# Design review: a nanobody against Veg protein

Target, Veg protein: MPNSIVEIKKKLDERIGEHVLVKAQAGRKRITTHHGILSKTYPAVFVIHLNDEQGTLDRVSYSYTDLLTRNISIAFDEAE

Starting nanobody (VHH): EVQLVESGGGLVQAGGSLRLSCVASGILSISYSMAWYRQPPGNERDWVATIYRDITYYADSVKGRFTVSRDNAKNTLYLQMNSLEPEDTATYYCWDSRRRIWGQGTLVTVSS

The two are predicted to dock like this:
Amino acid sequence: MPNSIVEIKKKLDERIGEHVLVKAQAGRKRITTHHGILSKTYPAVFVIHLNDEQGTLDRVSYSYTDLLTRNISIAFDEAE
Amino acid sequence: EVQLVESGGGLVQAGGSLRLSCVASGILSISYSMAWYRQPPGNERDWVATIYRDITYYADSVKGRFTVSRDNAKNTLYLQMNSLEPEDTATYYCWDSRRRIWGQGTLVTVSS
Repeated sequence: MPNSIVEIKKKLDERIGEHVLVKAQAGRKRITTHHGILSKTYPAVFVIHLNDEQGTLDRVSYSYTDLLTRNISIAFDEAE
Repeated sequence: EVQLVESGGGLVQAGGSLRLSCVASGILSISYSMAWYRQPPGNERDWVATIYRDITYYADSVKGRFTVSRDNAKNTLYLQMNSLEPEDTATYYCWDSRRRIWGQGTLVTVSS
């Protein structure tokens, strides 16, 4: 598990364009799940292009701090 | 050994179109998660588009102009590029994200 924002960003930079599953805290005891593509990384946040069935959002950003604190988790597809 | 070979690149005027192909060999089928990237001269490789199962995703800079598709019977991934702009000039690479292999690239040059 990466232990710093720099390490997390470095790991994500290598996987831009890959499909991800993101699970995020959406309030007390509620977890949301998003499917999408890791499309871009910035110094403090990263962006997921969503497959949003409701059509209200086409992308979302999360902070690397959210990963470090485990407020969100991400999973990439496994290699074959 | 599995190989991906891109083709279809070339010189085209701004506003023109090209269709890139990426043919896979050494496997029975391409992965359900395939992508296109591009590397402009002197710059980093950028994500362009991904097809994940039947769902397509596009970078903001190409959305509405490029279409990714595949033909599983031919083990081929396609990128239809319309309304090309000089900023689209790059070497385009095919990526099998499940097997994590790159193609060798095909050069697209868009002149103004």

The site on Veg runs from helical E14 and R15 through loop residue I16 into the G17–H19 strand. It also takes in strand residues G36, I37, S39, H49, L50 and R59, and loop residues N51 and F76–A79. The starting binder meets it with framework residues Y37, W47 and D60, CDR2 residues T50, Y52, I55 and Y57, and CDR3 residues R98 and R100. Numbering is sequential along each chain and follows no antibody scheme.

All structures and binding outcomes here are computed, not measured.

## Y52F

Swapped into the starting design, Y52F leaves predicted binding about the same. In CDR2, Y52 rests against target H19 and hydrogen-bonds to target D77. Phenylalanine lacks the hydroxyl and keeps only the H19 contact, which suggests the hydrogen bond is dispensable. The starting design remains the running best.

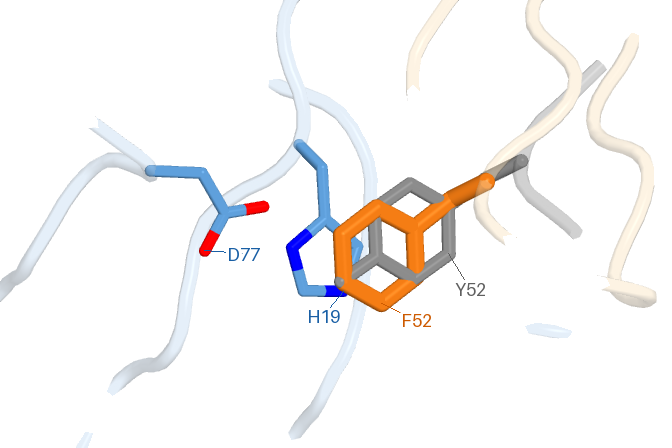
Y52F beside target H19 and D77, with the old side chain gray, the new one orange and target residues blue. Throughout, dashed lines are the polar contacts of just the one model drawn; the text counts only contacts that most of the models share.

## T50M

Under T50M, predicted affinity drops sharply. T50, in CDR2, hydrogen-bonds to the backbone of target G17 and lies against target I37. The variant cannot be placed reliably on the target, so its contacts are unknown, but methionine is longer and has no hydroxyl for that bond. T50 stays.

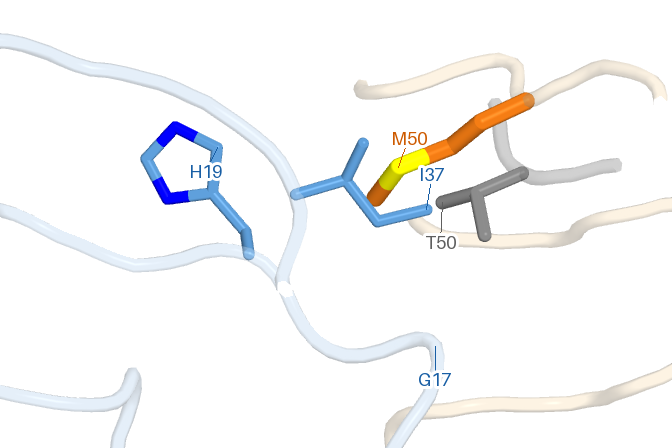
T50M with target G17, H19 and I37.

## R98L

R98L is flagged as probably tighter than the running best in the prediction. In CDR3, arginine's hydrogen bond to the backbone of target E78 gives way to leucine packing against target D77. Although this loop is acidic, a compact nonpolar side chain may settle against it more easily than a long, flexible one. R98L is carried forward.

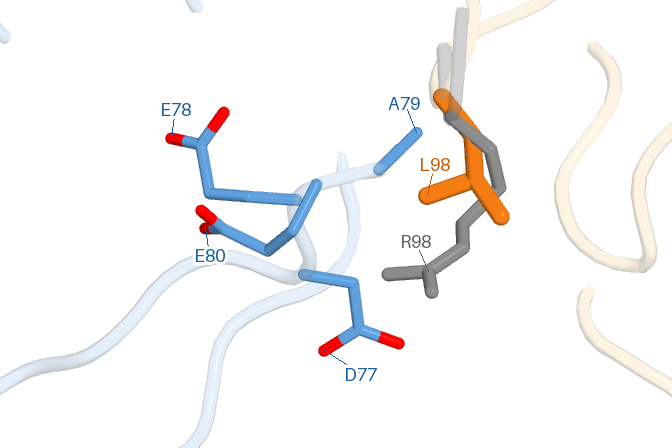
R98L with target D77, E78, A79 and E80.

## Y52V

Predicted affinity for the Y52V variant stays about the same. Valine loses tyrosine's contacts with target D77 but still touches target H19, so an aromatic ring appears unnecessary here. The change is not kept.

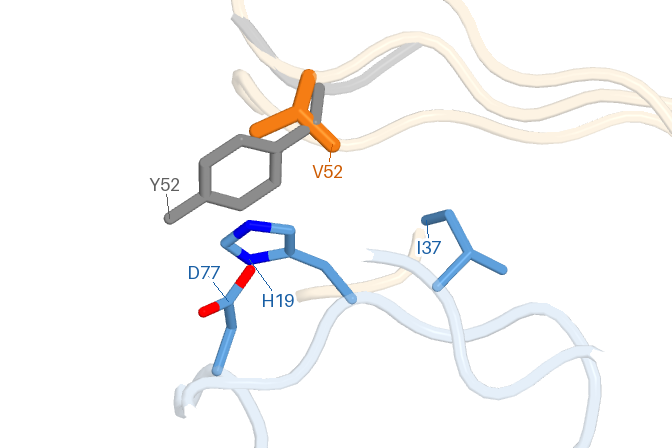
Y52V with target H19, I37 and D77.

## R100N

As a result of R100N, modelled affinity decreases. R100, in CDR3, forms a salt bridge with target E18 while sitting near the like charge of target R15. Asparagine makes no lasting contact, though binder W95 now leans on E18. The bridge seems to be worth more than any relief from repulsion, and R100 stays.

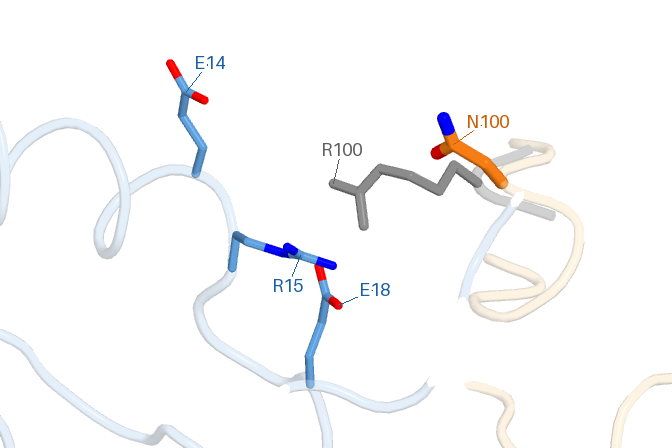
R100N with target E14, R15 and E18.

## I55Y

Against the running best, the I55Y variant roughly ties on predicted affinity. I55, in CDR2, touches target N51 in the starting design but has no stable contact in the running best. Tyrosine reaches N51 with no evident benefit, suggesting a peripheral position. I55 is retained.

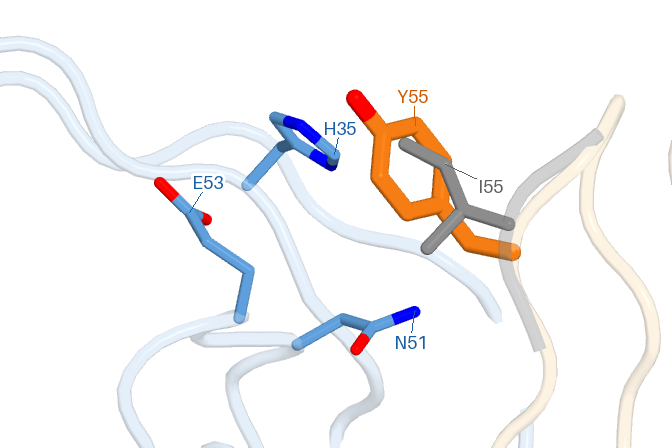
I55Y with target H35, N51 and E53.

## T50I

Swapped into the running best, T50I is predicted to impair binding. Isoleucine is branched like threonine and sits against target G17 and I37, but it cannot hydrogen-bond to the G17 backbone. Together with T50M, this points to the hydroxyl as the useful feature. The change is dropped.

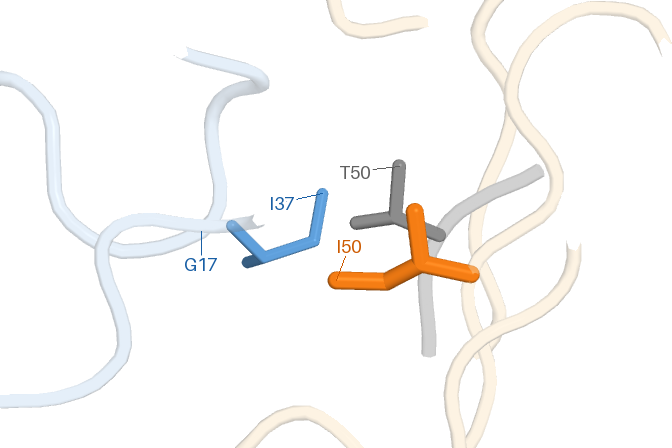
T50I with target G17 and I37.

## W95R

Under W95R, computed affinity goes up. Tryptophan at this CDR3 position only grazes target E18, whereas arginine forms a salt bridge with it. Binder Y37 also gains contact with target G17. Pairing a positive charge with the glutamate is the likely benefit, and W95R joins R98L in the running best.

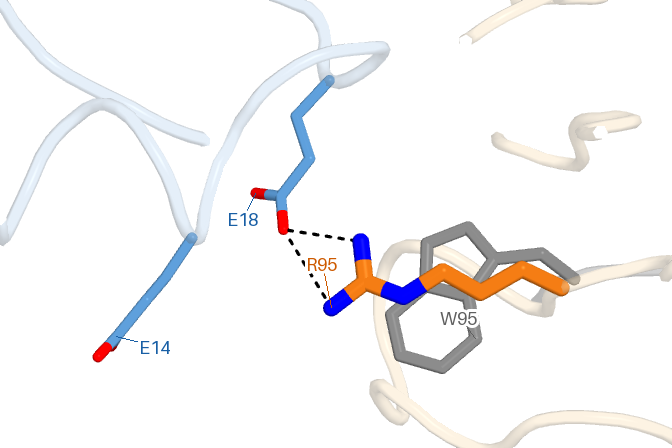
W95R with target E14 and E18.

## Y52T

The prediction flags Y52T as probably indistinguishable from the running best. Threonine keeps both the contact with target H19 and the hydrogen bond to target D77. Nearby, binder Y32 trades its bond to D77 for contacts with target E78 and E80, and binder S33 bonds to D77 instead. Binder I55 leaves target N51, and binder K63 loses a salt bridge to target D58. These shifts may cancel out, and Y52 stays.

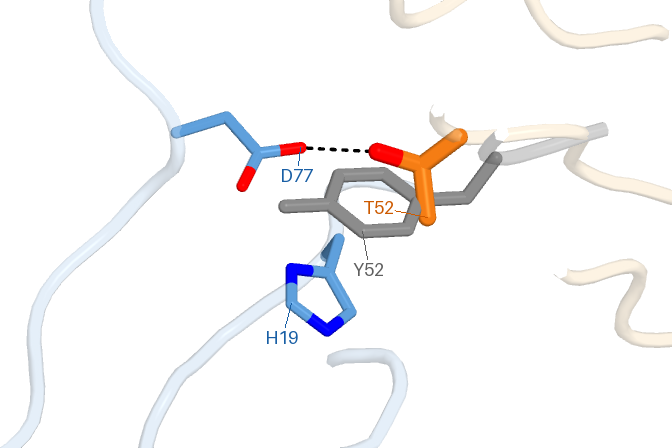
Y52T with target H19 and D77.

## Y57N

Predicted affinity for the Y57N variant falls steeply. Y57, in CDR2, spreads across target G36, I37, L50 and N51. A short, polar asparagine may cover this patch poorly, but the variant has no dependable bound structure against which to check that idea. It is set aside.

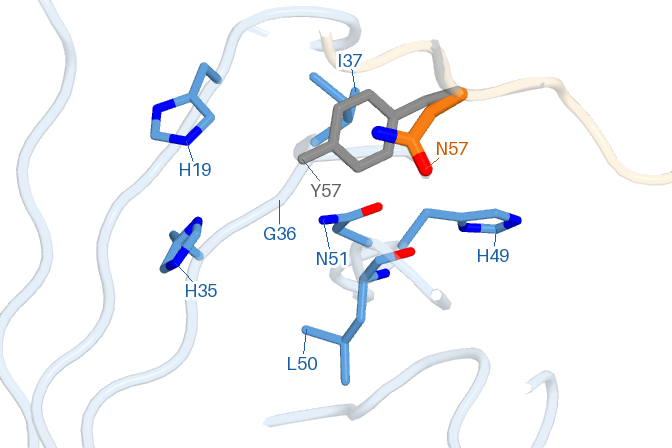
Y57N laid onto the earlier design's pose, with target residues including G36, I37, L50 and N51.

## A35S

As a result of A35S, predicted affinity increases. Alanine at this CDR1 position hardly reaches target G17, while serine hydrogen-bonds to its backbone. Binder R95 also gains a bond to the backbone of target E14 and packing against target E18, and binder R100 comes to rest on target R15. The small added hydroxyl plausibly seats this whole stretch more closely. A35S is carried forward with W95R and R98L.

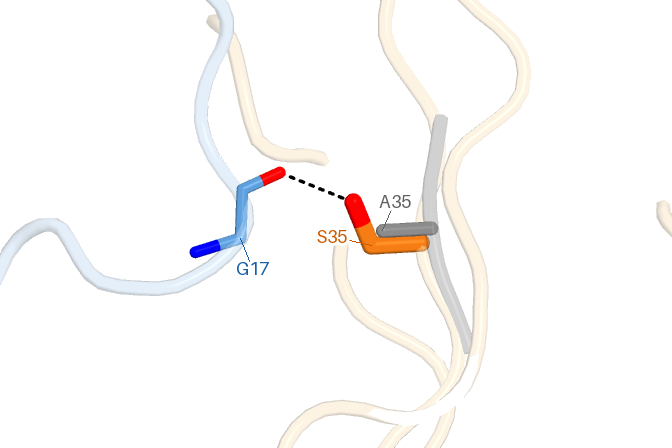
A35S with target G17.

## R100Y

Against the running best, the R100Y variant loses on modelled affinity. By now R100 lies against target R15 and E18, forms salt bridges with target E18 and E78, and bonds to the backbone of target D77. Tyrosine offers only a hydrogen bond to R15, and the bonds from binder S35 and R95 to the target backbone disappear. As with R100N, a neutral residue seems unable to replace the charge. R100 stays.

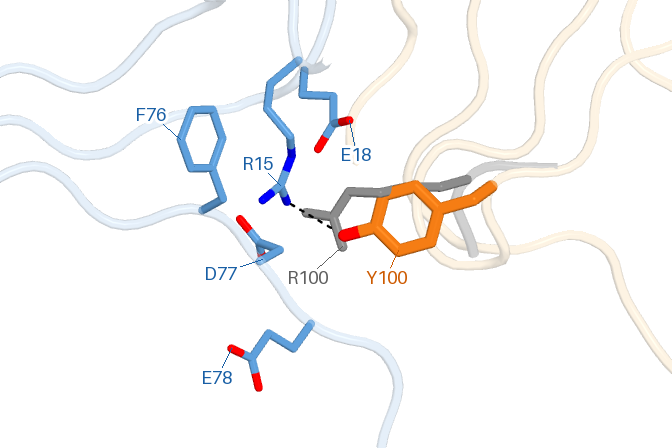
R100Y with target R15, E18, F76, D77 and E78.

## R95N

Swapped into the running best, R95N severely impairs predicted binding. Arginine's salt bridge and packing with target E18 and its bond to the target E14 backbone all go, and asparagine finds no steady partner. Binder S35 loses its bond to target G17, while binder Y32 and L98 lose packing with target D77 and E78, respectively. R95 thus appears to support contacts beyond its own, and it is retained.

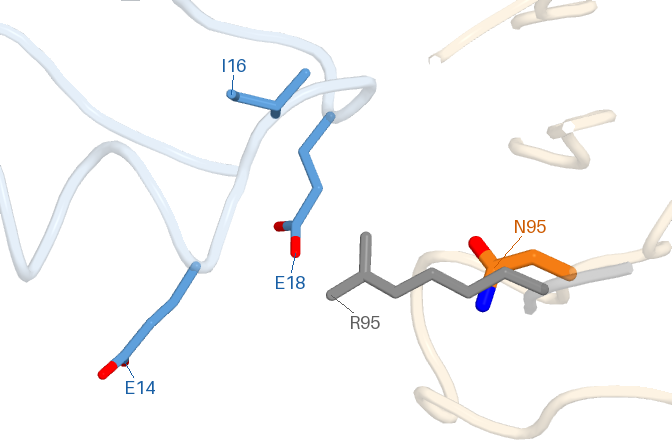
R95N with target E14, I16 and E18.

## Y57Q

Under Y57Q, expected affinity holds roughly steady. Glutamine gives up target G36 and N51 but stays on I37, touches H49 and hydrogen-bonds to the L50 backbone. This may offset contacts lost elsewhere by binder Y37, W47 and R95. Its extra methylene could explain why it fares better than asparagine. Y57 stays.

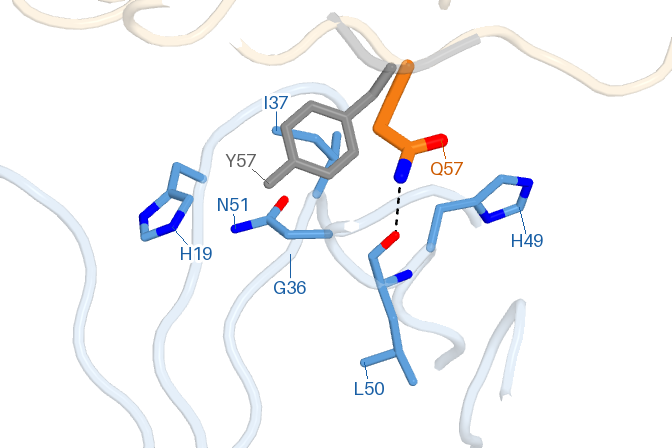
Y57Q with target H19, G36, I37, H49, L50 and N51.

## Y57T

Y57T is flagged as probably level with the running best in predicted affinity. Threonine replaces tyrosine's broad footprint with packing against target I37 and H49, while binder W47 loses touch with H49. Threonine is short too, so length alone cannot explain Y57N. What the tolerated residues share is contact with target I37. The running best is unchanged.

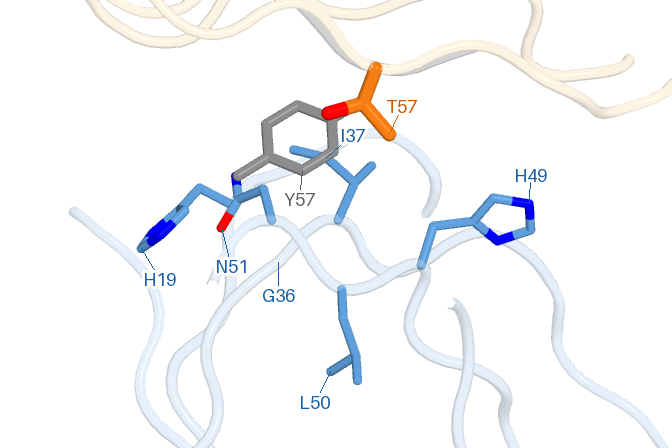
Y57T with target H19, G36, I37, H49, L50 and N51.

## S97R

Predicted affinity for the S97R variant goes down by a wide margin. S97, in CDR3, only brushes target G17 and E18. Arginine packs against E18 and forms a salt bridge with it, and the backbone of binder Y58 gains a bond to target H49. However, binder Y32 loses its hold on target D77, and binder S35 its bond to G17. With binder R95 and R100 already at E18, another arginine may crowd the site. S97 stays.

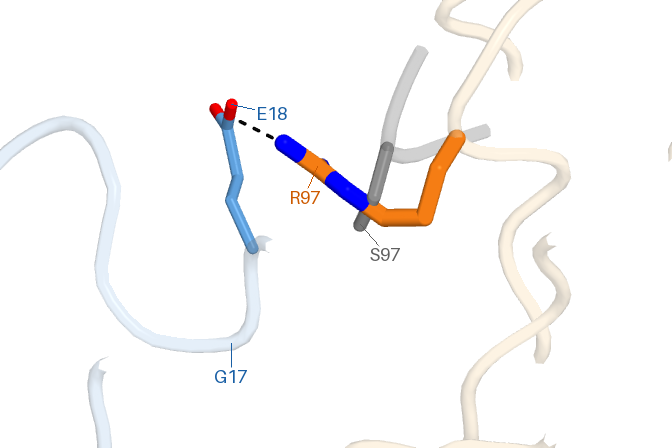
S97R with target G17 and E18.

## Y57R

As a result of Y57R, computed affinity decreases greatly. Tyrosine covers the patch around target I37, whereas the arginine variant yields no trustworthy binding pose. A long, charged side chain may suit this largely uncharged surface poorly, though there are no contacts to confirm it. The change is dropped.

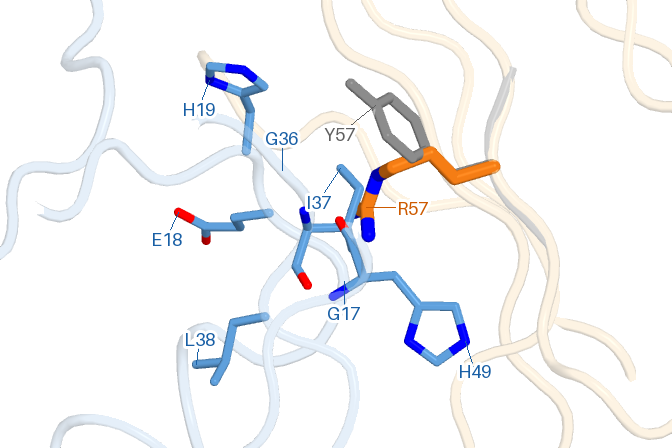
Y57R laid onto the earlier design's pose, with target residues including H19, G36, I37 and H49.

## Y52A

Against the running best, the Y52A variant loses heavily on predicted affinity. Alanine keeps target H19 and loses target D77, just as the tolerated phenylalanine and valine do, so its own contacts do not explain the result. Farther off, binder R95 and R100 lose packing against target E18, and R100 against target R15. Position 52 may need some bulk to keep the binder seated, although the other substitutions were made in earlier designs. Y52 stays.

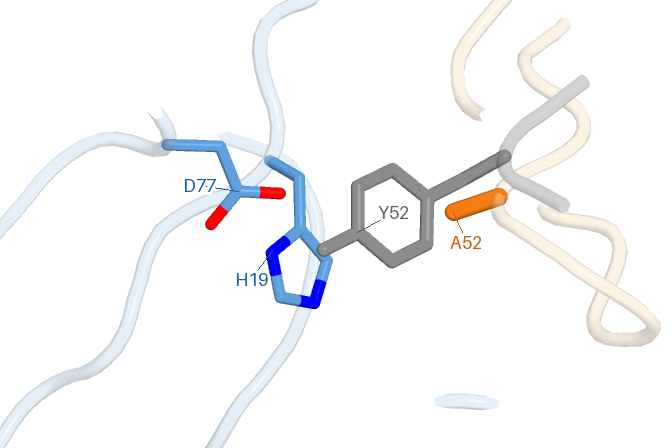
Y52A with target H19 and D77.

## A35S+W95R+R98L

The best design overall carries A35S+W95R+R98L. It is predicted to bind far better than the starting nanobody, and its interface is modelled with confidence.

Final sequence: EVQLVESGGGLVQAGGSLRLSCVASGILSISYSMSWYRQPPGNERDWVATIYRDITYYADSVKGRFTVSRDNAKNTLYLQMNSLEPEDTATYYCRDSLRRIWGQGTLVTVSS

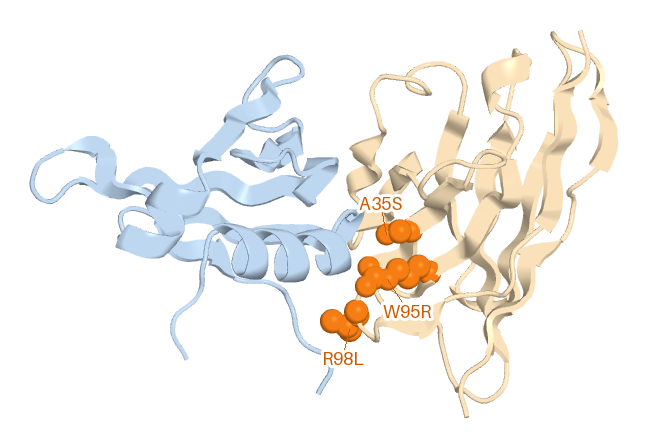
The whole final complex, with the target pale blue, the binder pale orange and the A35S+W95R+R98L side chains as orange spheres.

## What Veg wants from a binder

The predictions favor small hydroxyl side chains facing the backbone of target G17, supplied by binder S35 and T50. They favor arginines at binder positions 95 and 100 to pair with target E18, with R100 also reaching target E78. At position 98 they prefer leucine to arginine against the target's D77–A79 loop. Binder Y32, Y37, W47 and D60 also contact the target, but their preferences are untested.

Other binder positions allow more choice. Position 52 accepts tyrosine, phenylalanine, valine or threonine against target H19. Position 57 accepts tyrosine, glutamine or threonine against target I37, and position 55 takes isoleucine or tyrosine about equally.

The predictions disfavor larger nonpolar residues at 50, neutral replacements for R95 or R100, alanine at 52, asparagine or arginine at 57, and arginine at 97. As S97R suggests, a new salt bridge may not pay for the neighboring contacts it displaces.